The starting design was a 121-residue nanobody set against a sigma factor-like helix-turn-helix DNA-binding protein from Nocardia. Every structure and binding outcome here came from prediction, and none from measurement. Residues are numbered sequentially along each chain, without an antibody numbering scheme.

Target sequence: MTRRYSGSRDAGNAAPVRRGGGAPIPNRLGYLGRAGEKAQGWQVSTPGIETLNAAARGERDALAEVARAIQRFAVPYCRARLRGDCGFRAADTVATQVCLDVLAGLFRNGAGSLPFLEVVYPATASRVDEAIRGPHAPGPPRSRPLMQSLCGLERETLLLRVVVGLTSQQTGHALGLSAPEVQRYAHRALNRLRKEMT

Starting nanobody: QVQLVESGGGLVQAGGSLRLSCAASGFTGSIIIIYWYRQAPGKEREWVAAIIAGSGVTRYADSVKGRFTISRDNAKNTVYLQMNSLKPEDTAVYYCNVQALSRTASSYDYWGQGTQVTVSA

Co-folded model of the target and the binder:
């Protein structure tokens, strides 16, 4: 399944997702104990260069696939960074703005030479940072004390690995780190959070 | 409840102009991209133009570049296709298509019923 789609469910019109419920849904659970299983069965799918080039030319199915891929990254990232007293409304607005920015960039500049996550992550983080620093900065989130113990790379690594669900390799592409460096930052982040929870 | 209504089609001589409109209503998600497509008799539906919501950045099929302009009224949820220097090969039913996203990153798109454009030699 195959994602649910509002409106028409005709795969010929808009459906980028797999066919009905035959394929198992990847297990993206909140527990992090089975990294090997995540690396093998749960890779977050990103658009390839052929799809990105088709999207840059304005092709509808490619644009739809790219928009969904951007939102699979941006929505959980923004929600983790921008929680206000009224739920996720501000975070979801920022995630939509990121999607529009990246798509506009594809139209202006083409797919370029950078991998998808090296484009989407900075676009998302920049918009989130702007929202945090703006004159209407939200108050501290309820989980703020725990995340305050993390340095920038520890926080970002944990967000990408756990909240977004990227592999160590994909996280490395987004952050400019090797997969071993990602593992080390993730390990340090988890140890620091465990200590703070006692 | 989602409605896309195209209008502005008609019969025009080669070299003439038409302006198509697509009025959109009833959306609950965020509109991301609006497209014009066309379908000539006996042929597959083909993409004509696209516009990104917000930024207004556009793309065109090669066959219409320089002759057609897609635009959007920010206040009205209405998209236009200005068609100049029309040729007989532009004869087709023109369709508006909107891609929108839900808050859960589900995507959906909607098609209008189309408006006929006929360009005589």
């Amino acid at each position: 399944m195959t994602r649910r789609y509002s409106g028409s469910r005709d795969a010929g019109n808009a459906a980028p997702v797999r066919r009905g419920g035959g394929a198992p849904i990847p297990n993206r659970l909140g527990y992090l104990g089975r990294a090997g299983e995540k690396a093998q069965g749960w890779q977050v799918s990103t658009p390839g260069i052929e799809t990105l080039n088709a999207a840059a030319r304005g092709e509808r199915d490619a644009l739809a696939e790219v928009a969904r891929a951007i939102q699979r990254f941006a929505v959980p990232y923004c929600r983790a960074r921008l929680r206000g007293d009224c739920g996720f409304r501000a975070a979801d607005t920022v995630a939509t703005q990121v999607c529009l920015d990246v798509l506009a960039g594809l139209f202006r500049n083409g797919a370029g030479s950078l991998p998808f996550l090296e484009v989407v992550y900075p676009a998302t983080a920049s918009r989130v940072d702007e929202a945090i620093r703006g004159p209407h900065a939200p108050g501290p989130p309820r989980s703020r004390p725990l995340m305050q113990s993390l340095c920038g790379l520890e926080r970002e690594t944990l967000l990408l690995r756990v909240v977004v669900g990227l592999t160590s390799q994909q996280t490395g592409h987004a952050l400019g780190l090797s997969a071993p460096e990602v593992q080390r930052y993730a390990h340090r982040a988890l140890n620091r959070l465990r200590k703070e929870m006692t | 409840q989602v409605q896309l209504v195209e209008s502005g089609g008609g019969l025009v001589q080669a070299g003439g102009s038409l302006r198509l409109s697509c009025a959109a209503s009833g959306f609950t998600g965020s509109i991301i991209i609006i497209y014009w497509y066309r379908q000539a008799p006996g042929k597959e539906r083909e993409w004509v133009a696209a516009i990104i919501a917000g930024s207004g950045v556009t793309r065109y099929a090669d066959s219409v570049k320089g002759r057609f302009t897609i635009s959007r009224d920010n206040a009205k949820n209405t998209v236009y296709l200005q068609m100049n220097s029309l040729k007989p090969e532009d004869t087709a039913v023109y369709y508006c298509n909107v891609q929108a996203l839900s808050r859960t990153a589900s995507s959906y798109d909607y098609w209008g019923q189309g408006t006929q454009v006929t360009v005589s030699a």

The nanobody lay across the target's helices. Its CDR1 and CDR2 covered a greasy patch, with I32, I33, A50, I52 and V57 spread over the target's L63, L100, L103, A104 and F107. The binder's R59 hydrogen-bonded to the backbone of target A56 and F107. Nearby, the target's R60 was surrounded by the binder's Y35, Y37 and W111 and formed a salt bridge with D109. The binder's CDR3 also ran along target A64, R68 and Q71.

Each variant carried one or two swaps and was compared with the parent, meaning the best design up to that point.

## Variant 1: I52M and R103L

With I52M in CDR2 and R103L in CDR3, the nanobody was predicted to bind far worse. In the parent, I52 rested on the target's L103 and F107, while the binder's R103 only grazed target R79 and D92. The variant could not be placed reliably, so there were no new contacts to read. A long, flexible methionine may have suited the patch poorly, but the loss of the arginine could also have mattered. The parent stayed.

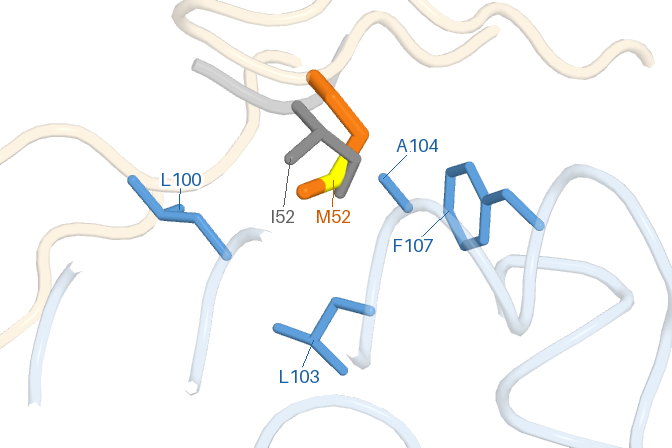
I52M beside target L100, L103, A104 and F107, with the old side chain in gray, the new one in orange and the target's residues in blue. Throughout, dashed lines are the polar contacts of just the one model drawn; the description keeps to bonds found in a majority of the models.

## Variant 2: I33V

The CDR1 swap I33V gave higher predicted affinity. Isoleucine had pressed against the target's L63 and L103, whereas valine, one carbon smaller, merely brushed them. Lighter contact does not by itself explain a gain, though trimming the side chain may have eased crowding while keeping it hydrophobic. This variant became the parent.

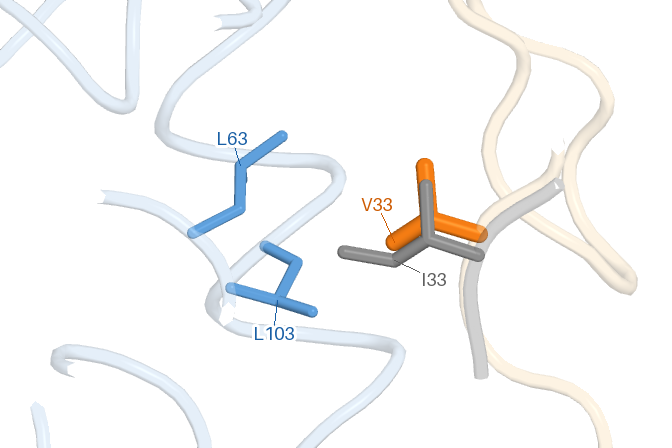
I33V with target L63 and L103.

## Variant 3: I32R

Next door in CDR1, I32R had a strongly negative predicted effect. The isoleucine had lain against the target's L100, and with arginine the complex had no dependable arrangement. A long, charged side chain is costly to bury among leucines, which probably accounted for the result. I32 was kept.

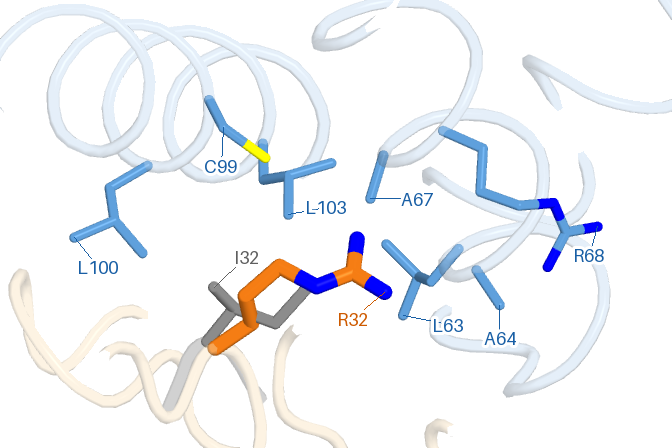
I32R, with the variant laid onto the parent's pose, near target L63, A64, A67, R68, C99, L100 and L103.

## Variant 4: Q99E and S106E

Two CDR3 swaps, Q99E and S106E, together raised predicted affinity. The binder's Q99 had touched target A64 and hydrogen-bonded to the backbone of R60. As glutamate, it kept the A64 contact and traded the hydrogen bond for a salt bridge with target R19. The binder's S106 had no lasting partner, but E106 paired with target R18.

The pose shifted as well. The binder's D109 also bridged to R19 and its Y110 reached target A14, while its W47 lost a hydrogen bond to the backbone of target G58. Acidic side chains plausibly suited this arginine-bearing strand, although neither swap could be credited alone. Both were carried forward.

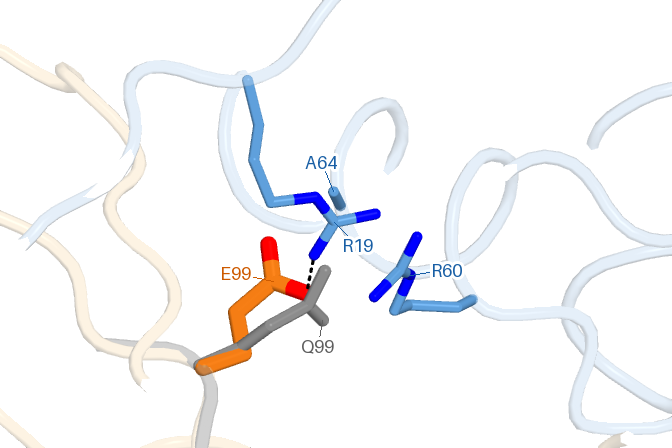
Q99E with target R19, R60 and A64, the old binder laid onto the new pose.

## Variant 5: V57A

Predicted affinity was essentially unchanged by V57A in CDR2. Valine had leaned on the target's F107 and R108, and alanine touched A104 and F107 instead. Elsewhere, the binder's A105 met target Q71 and its Q113 met target G12. The extra bulk of valine seemed dispensable here, but removing it offered no advantage, so the parent stood.

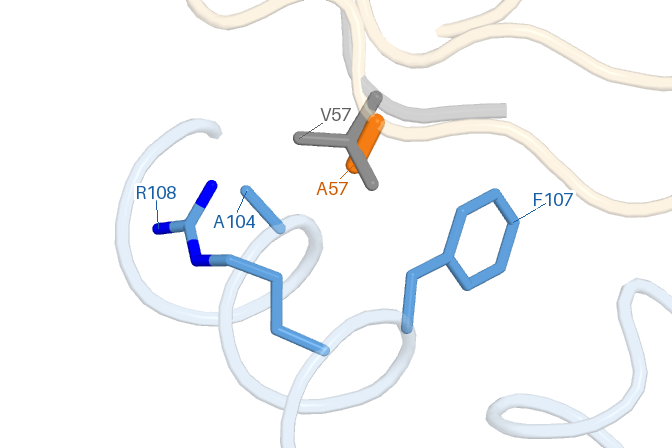
V57A with target A104, F107 and R108.

## Variant 6: G29F and I52V

The variant combining G29F in CDR1 with I52V in CDR2 was predicted to bind worse. Binder position 29 made no sustained contact as either glycine or phenylalanine. V52 kept the isoleucine's contacts with target L103, A104 and F107 and added L100, so the contacts did not account for the drop. Replacing a glycine can strain a loop, and a smaller side chain can loosen a fit, but the two possibilities could not be separated. Neither swap was kept.

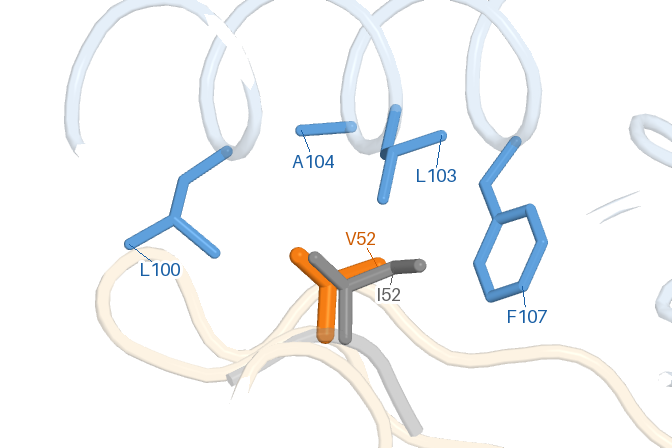
I52V with target L100, L103, A104 and F107.

## Variant 7: S55D and Y108Q

Pairing S55D in CDR2 with Y108Q in CDR3 lowered predicted affinity. The binder's S55 had skimmed target A104 and R108, and aspartate formed a salt bridge with that arginine. Its Y108 had rested lightly along target P16, V17 and R18, whereas glutamine found no regular partner. The pose moved, and the binder's E99 and D109 lost their bridges to target R19. The tyrosine may have helped position CDR3 against the strand. Whatever the cause, a new salt bridge did not ensure a gain, and the parent was retained.

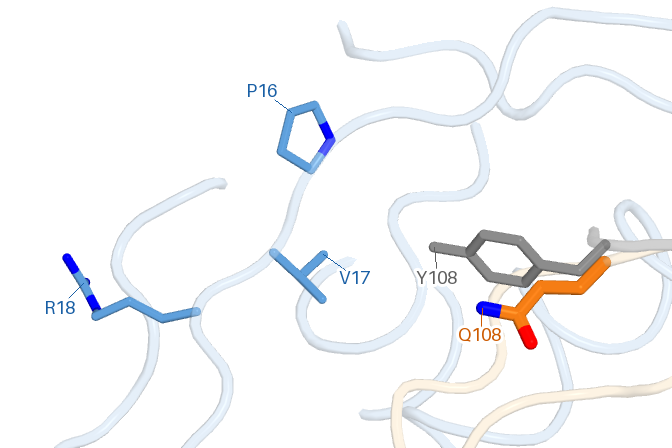
Y108Q with target P16, V17 and R18.

## Variant 8: R59I and S107Y

For R59I in CDR2 with S107Y in CDR3, the predicted effect was sharply negative. The binder's R59 had hydrogen-bonded to the backbone of target A56 and F107, and its S107 to target R68. No trustworthy pose emerged for the variant. Isoleucine has no side-chain hydrogen-bond donor, and tyrosine needs much more room than serine, so either swap could have disrupted the fit. Both were dropped.

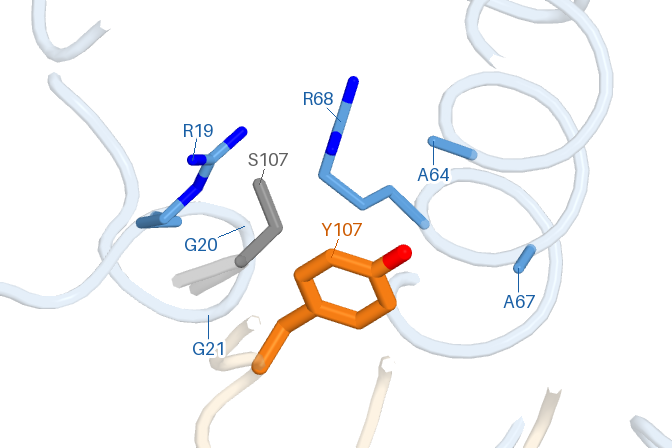
S107Y with target R19, G20, G21, A64, A67 and R68.

## Variant 9: E106G and Y108E

E106G and Y108E, both in CDR3, left predicted affinity about where it was. Glycine gave up the salt bridge to target R18, and the new glutamate held none of the tyrosine's light contacts with target P16, V17 and R18. The pose shifted, and the binder's E99 and D109 again parted from target R19.

The contacts did not explain why this cost so little. The result suggested that the bridges to the strand were not essential, and that their loss might not have been the whole story in variant 7. The parent remained in place.

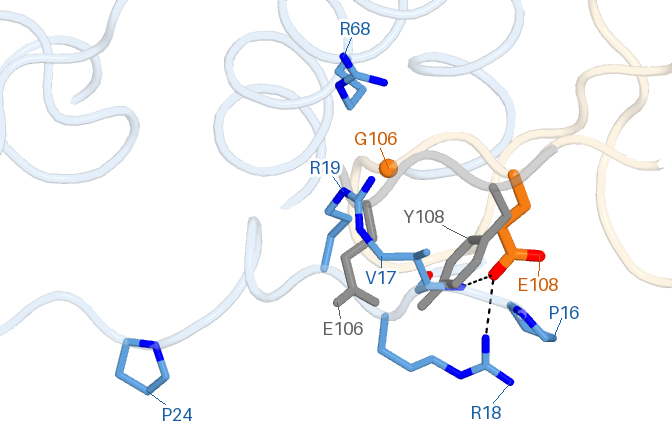
Y108E and E106G with target P16, V17, R18, R19, P24 and R68.

## Variant 10: S30P

S30P in CDR1 had a neutral predicted effect. Serine had only just reached the target's T96, and the proline ring sat more fully against it. Meanwhile, the binder's D109 lay less closely on target R19, and its Y110 left target A14. These small changes may have cancelled out, and serine stayed.

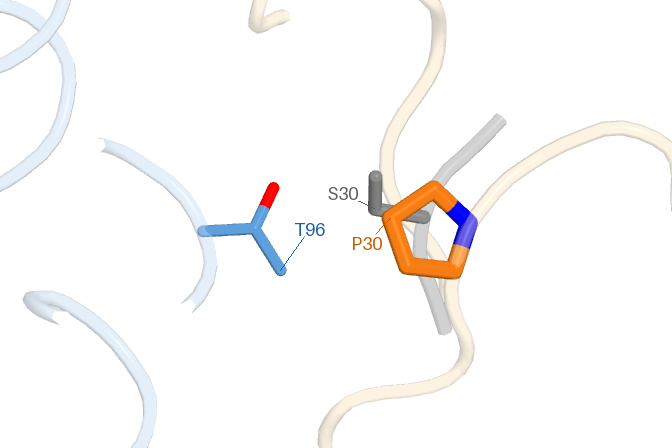
S30P with target T96.

## Variant 11: A53S and L101I

With A53S in CDR2 and L101I in CDR3, the design was predicted to bind better. Binder position 53 grazed the target's L100 both before and after. At position 101, leucine had touched target Q71, while isoleucine spread across A67, R68 and Q71.

The binder's I32, V33 and A105 also settled against target L103, L63 and Q71, respectively, although its R59 left target R57 and its Y110 left target A14. Isoleucine branches closer to the backbone than leucine and may have fitted this helix face more snugly, but a contribution from the serine could not be excluded. The pair went into the new parent.

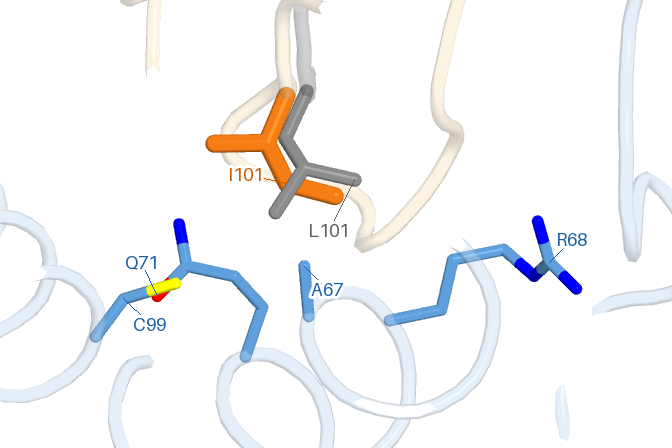
L101I with target A67, R68, Q71 and C99.

## Variant 12: I52V and R103P

Combining I52V in CDR2 with R103P in CDR3 made no appreciable difference to predicted affinity. Valine again added target L100 to the contacts with L103, A104 and F107. The binder's R103 had formed a salt bridge with target D92 while sitting near the like charge of target R79. Proline still touched D92 but removed both the attraction and the repulsion, which may have balanced. Valine was thus tolerated in this combination, though the parent was not replaced.

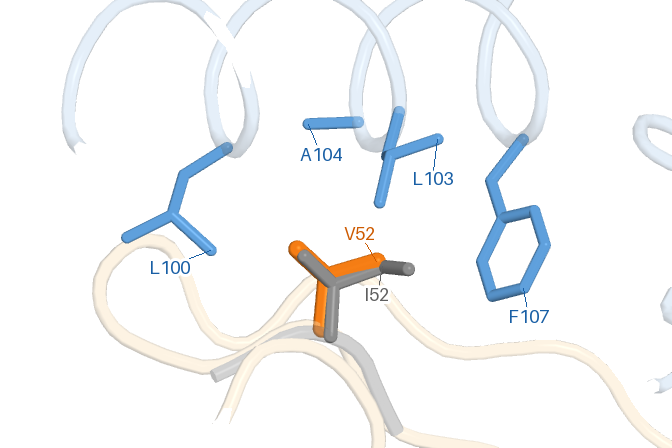
I52V with target L100, L103, A104 and F107.

## Variant 13: I52L

I52L alone made predicted affinity much lower. Leucine touched the same target residues as isoleucine, namely L103, A104 and F107. Its neighbors fared differently: the binder's I32 came away from target L103, and its A50 from target F107. The two side chains are isomers, so shape was the likely cause, with the relocated branch perhaps holding the surrounding residues off the patch. Isoleucine was kept.

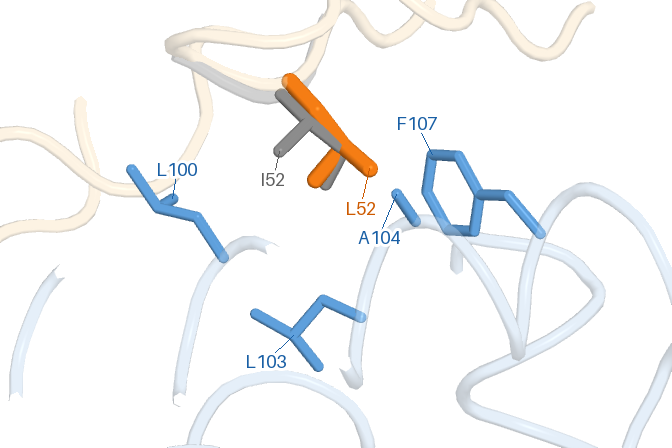
I52L with target L100, L103, A104 and F107.

## Variant 14: S30P and I52V

Together, S30P and I52V had a large negative predicted effect. Proline again rested on target T96, but this time valine held only target L103 and F107, losing A104. The binder's I32 and V33 also withdrew from target L103 and L63.

S30P had been neutral on an earlier parent, and I52V had been tolerated alongside R103P. A stiffer CDR1 may have been unable to adjust to a smaller side chain in CDR2. The parent held, a reminder that swaps tolerated in one setting need not combine well.

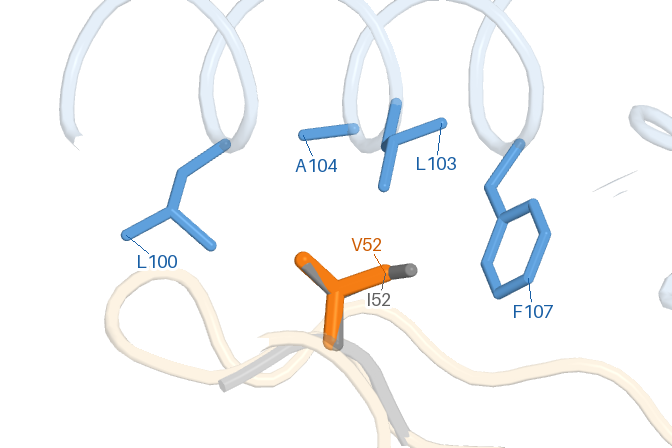
I52V with target L100, L103, A104 and F107.

## Variant 15: I52F

The nanobody bearing I52F was predicted to bind much worse. Where isoleucine had nestled against target L103, A104 and F107, phenylalanine yielded no convincing placement of the binder. The rigid ring was probably too large for a site already sensitive to shape, and the swap was discarded.

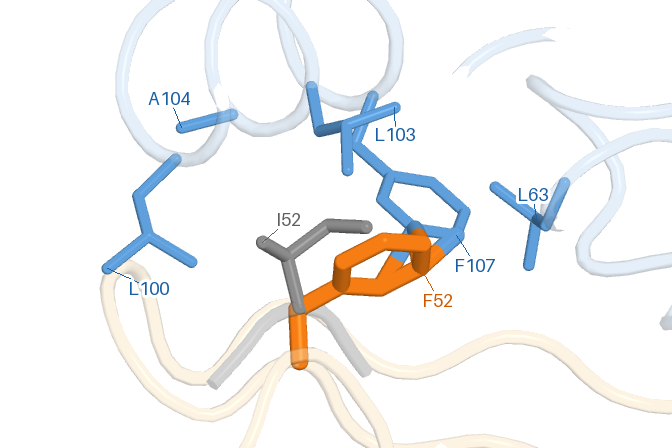
I52F with target L63, L100, L103, A104 and F107.

## The resulting design

The best design overall was variant 11, carrying I33V, A53S, Q99E, L101I and S106E. It was predicted to bind far better than the start, with a confidently modelled interface.

Final nanobody: QVQLVESGGGLVQAGGSLRLSCAASGFTGSIIVIYWYRQAPGKEREWVAAIISGSGVTRYADSVKGRFTISRDNAKNTVYLQMNSLKPEDTAVYYCNVEAISRTAESYDYWGQGTQVTVSA

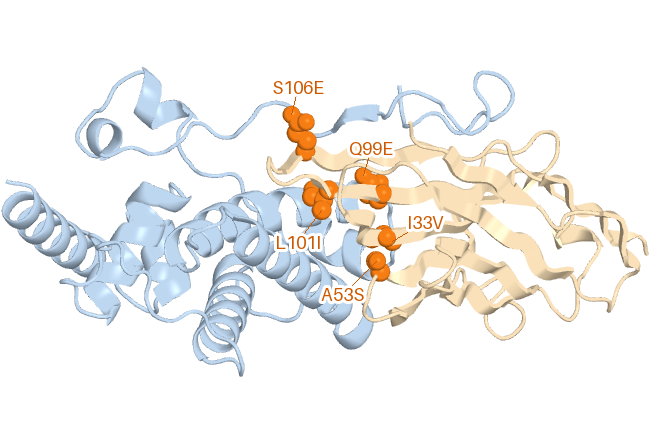
The whole final complex, with the target in pale blue, the binder in pale orange and the side chains that differ from the start as orange spheres.

## What this target wants

On the target's hydrophobic patch around L63, L100, L103 and F107, the predictions favored compact, branched binder side chains: isoleucine at 32, valine at 33 and isoleucine at 52. Position 52 was demanding, since leucine and phenylalanine were heavily penalized and valine never appeared in an improved variant. Binder position 57 accepted either valine or alanine.

Against the helix bearing target A67, R68 and Q71, the preferred design had isoleucine at 101, introduced together with serine at 53. It retained the binder's hydrogen-bonding R59 and S107, along with the aromatic residues and D109 around target R60, although none of these was tested alone. Glutamates at 99 and 106 were favored as a pair near target R18 and R19, but the bridges there came and went, and the final design relied on E106 and D109 to make them.

The predictions argued against putting arginine at 32, changing the branching or adding bulk at 52, combining proline at 30 with valine at 52, and replacing R59 and S107 together with isoleucine and tyrosine. Above all, they favored a close fit across the hydrophobic patch, while an extra contact elsewhere was no guarantee of improvement.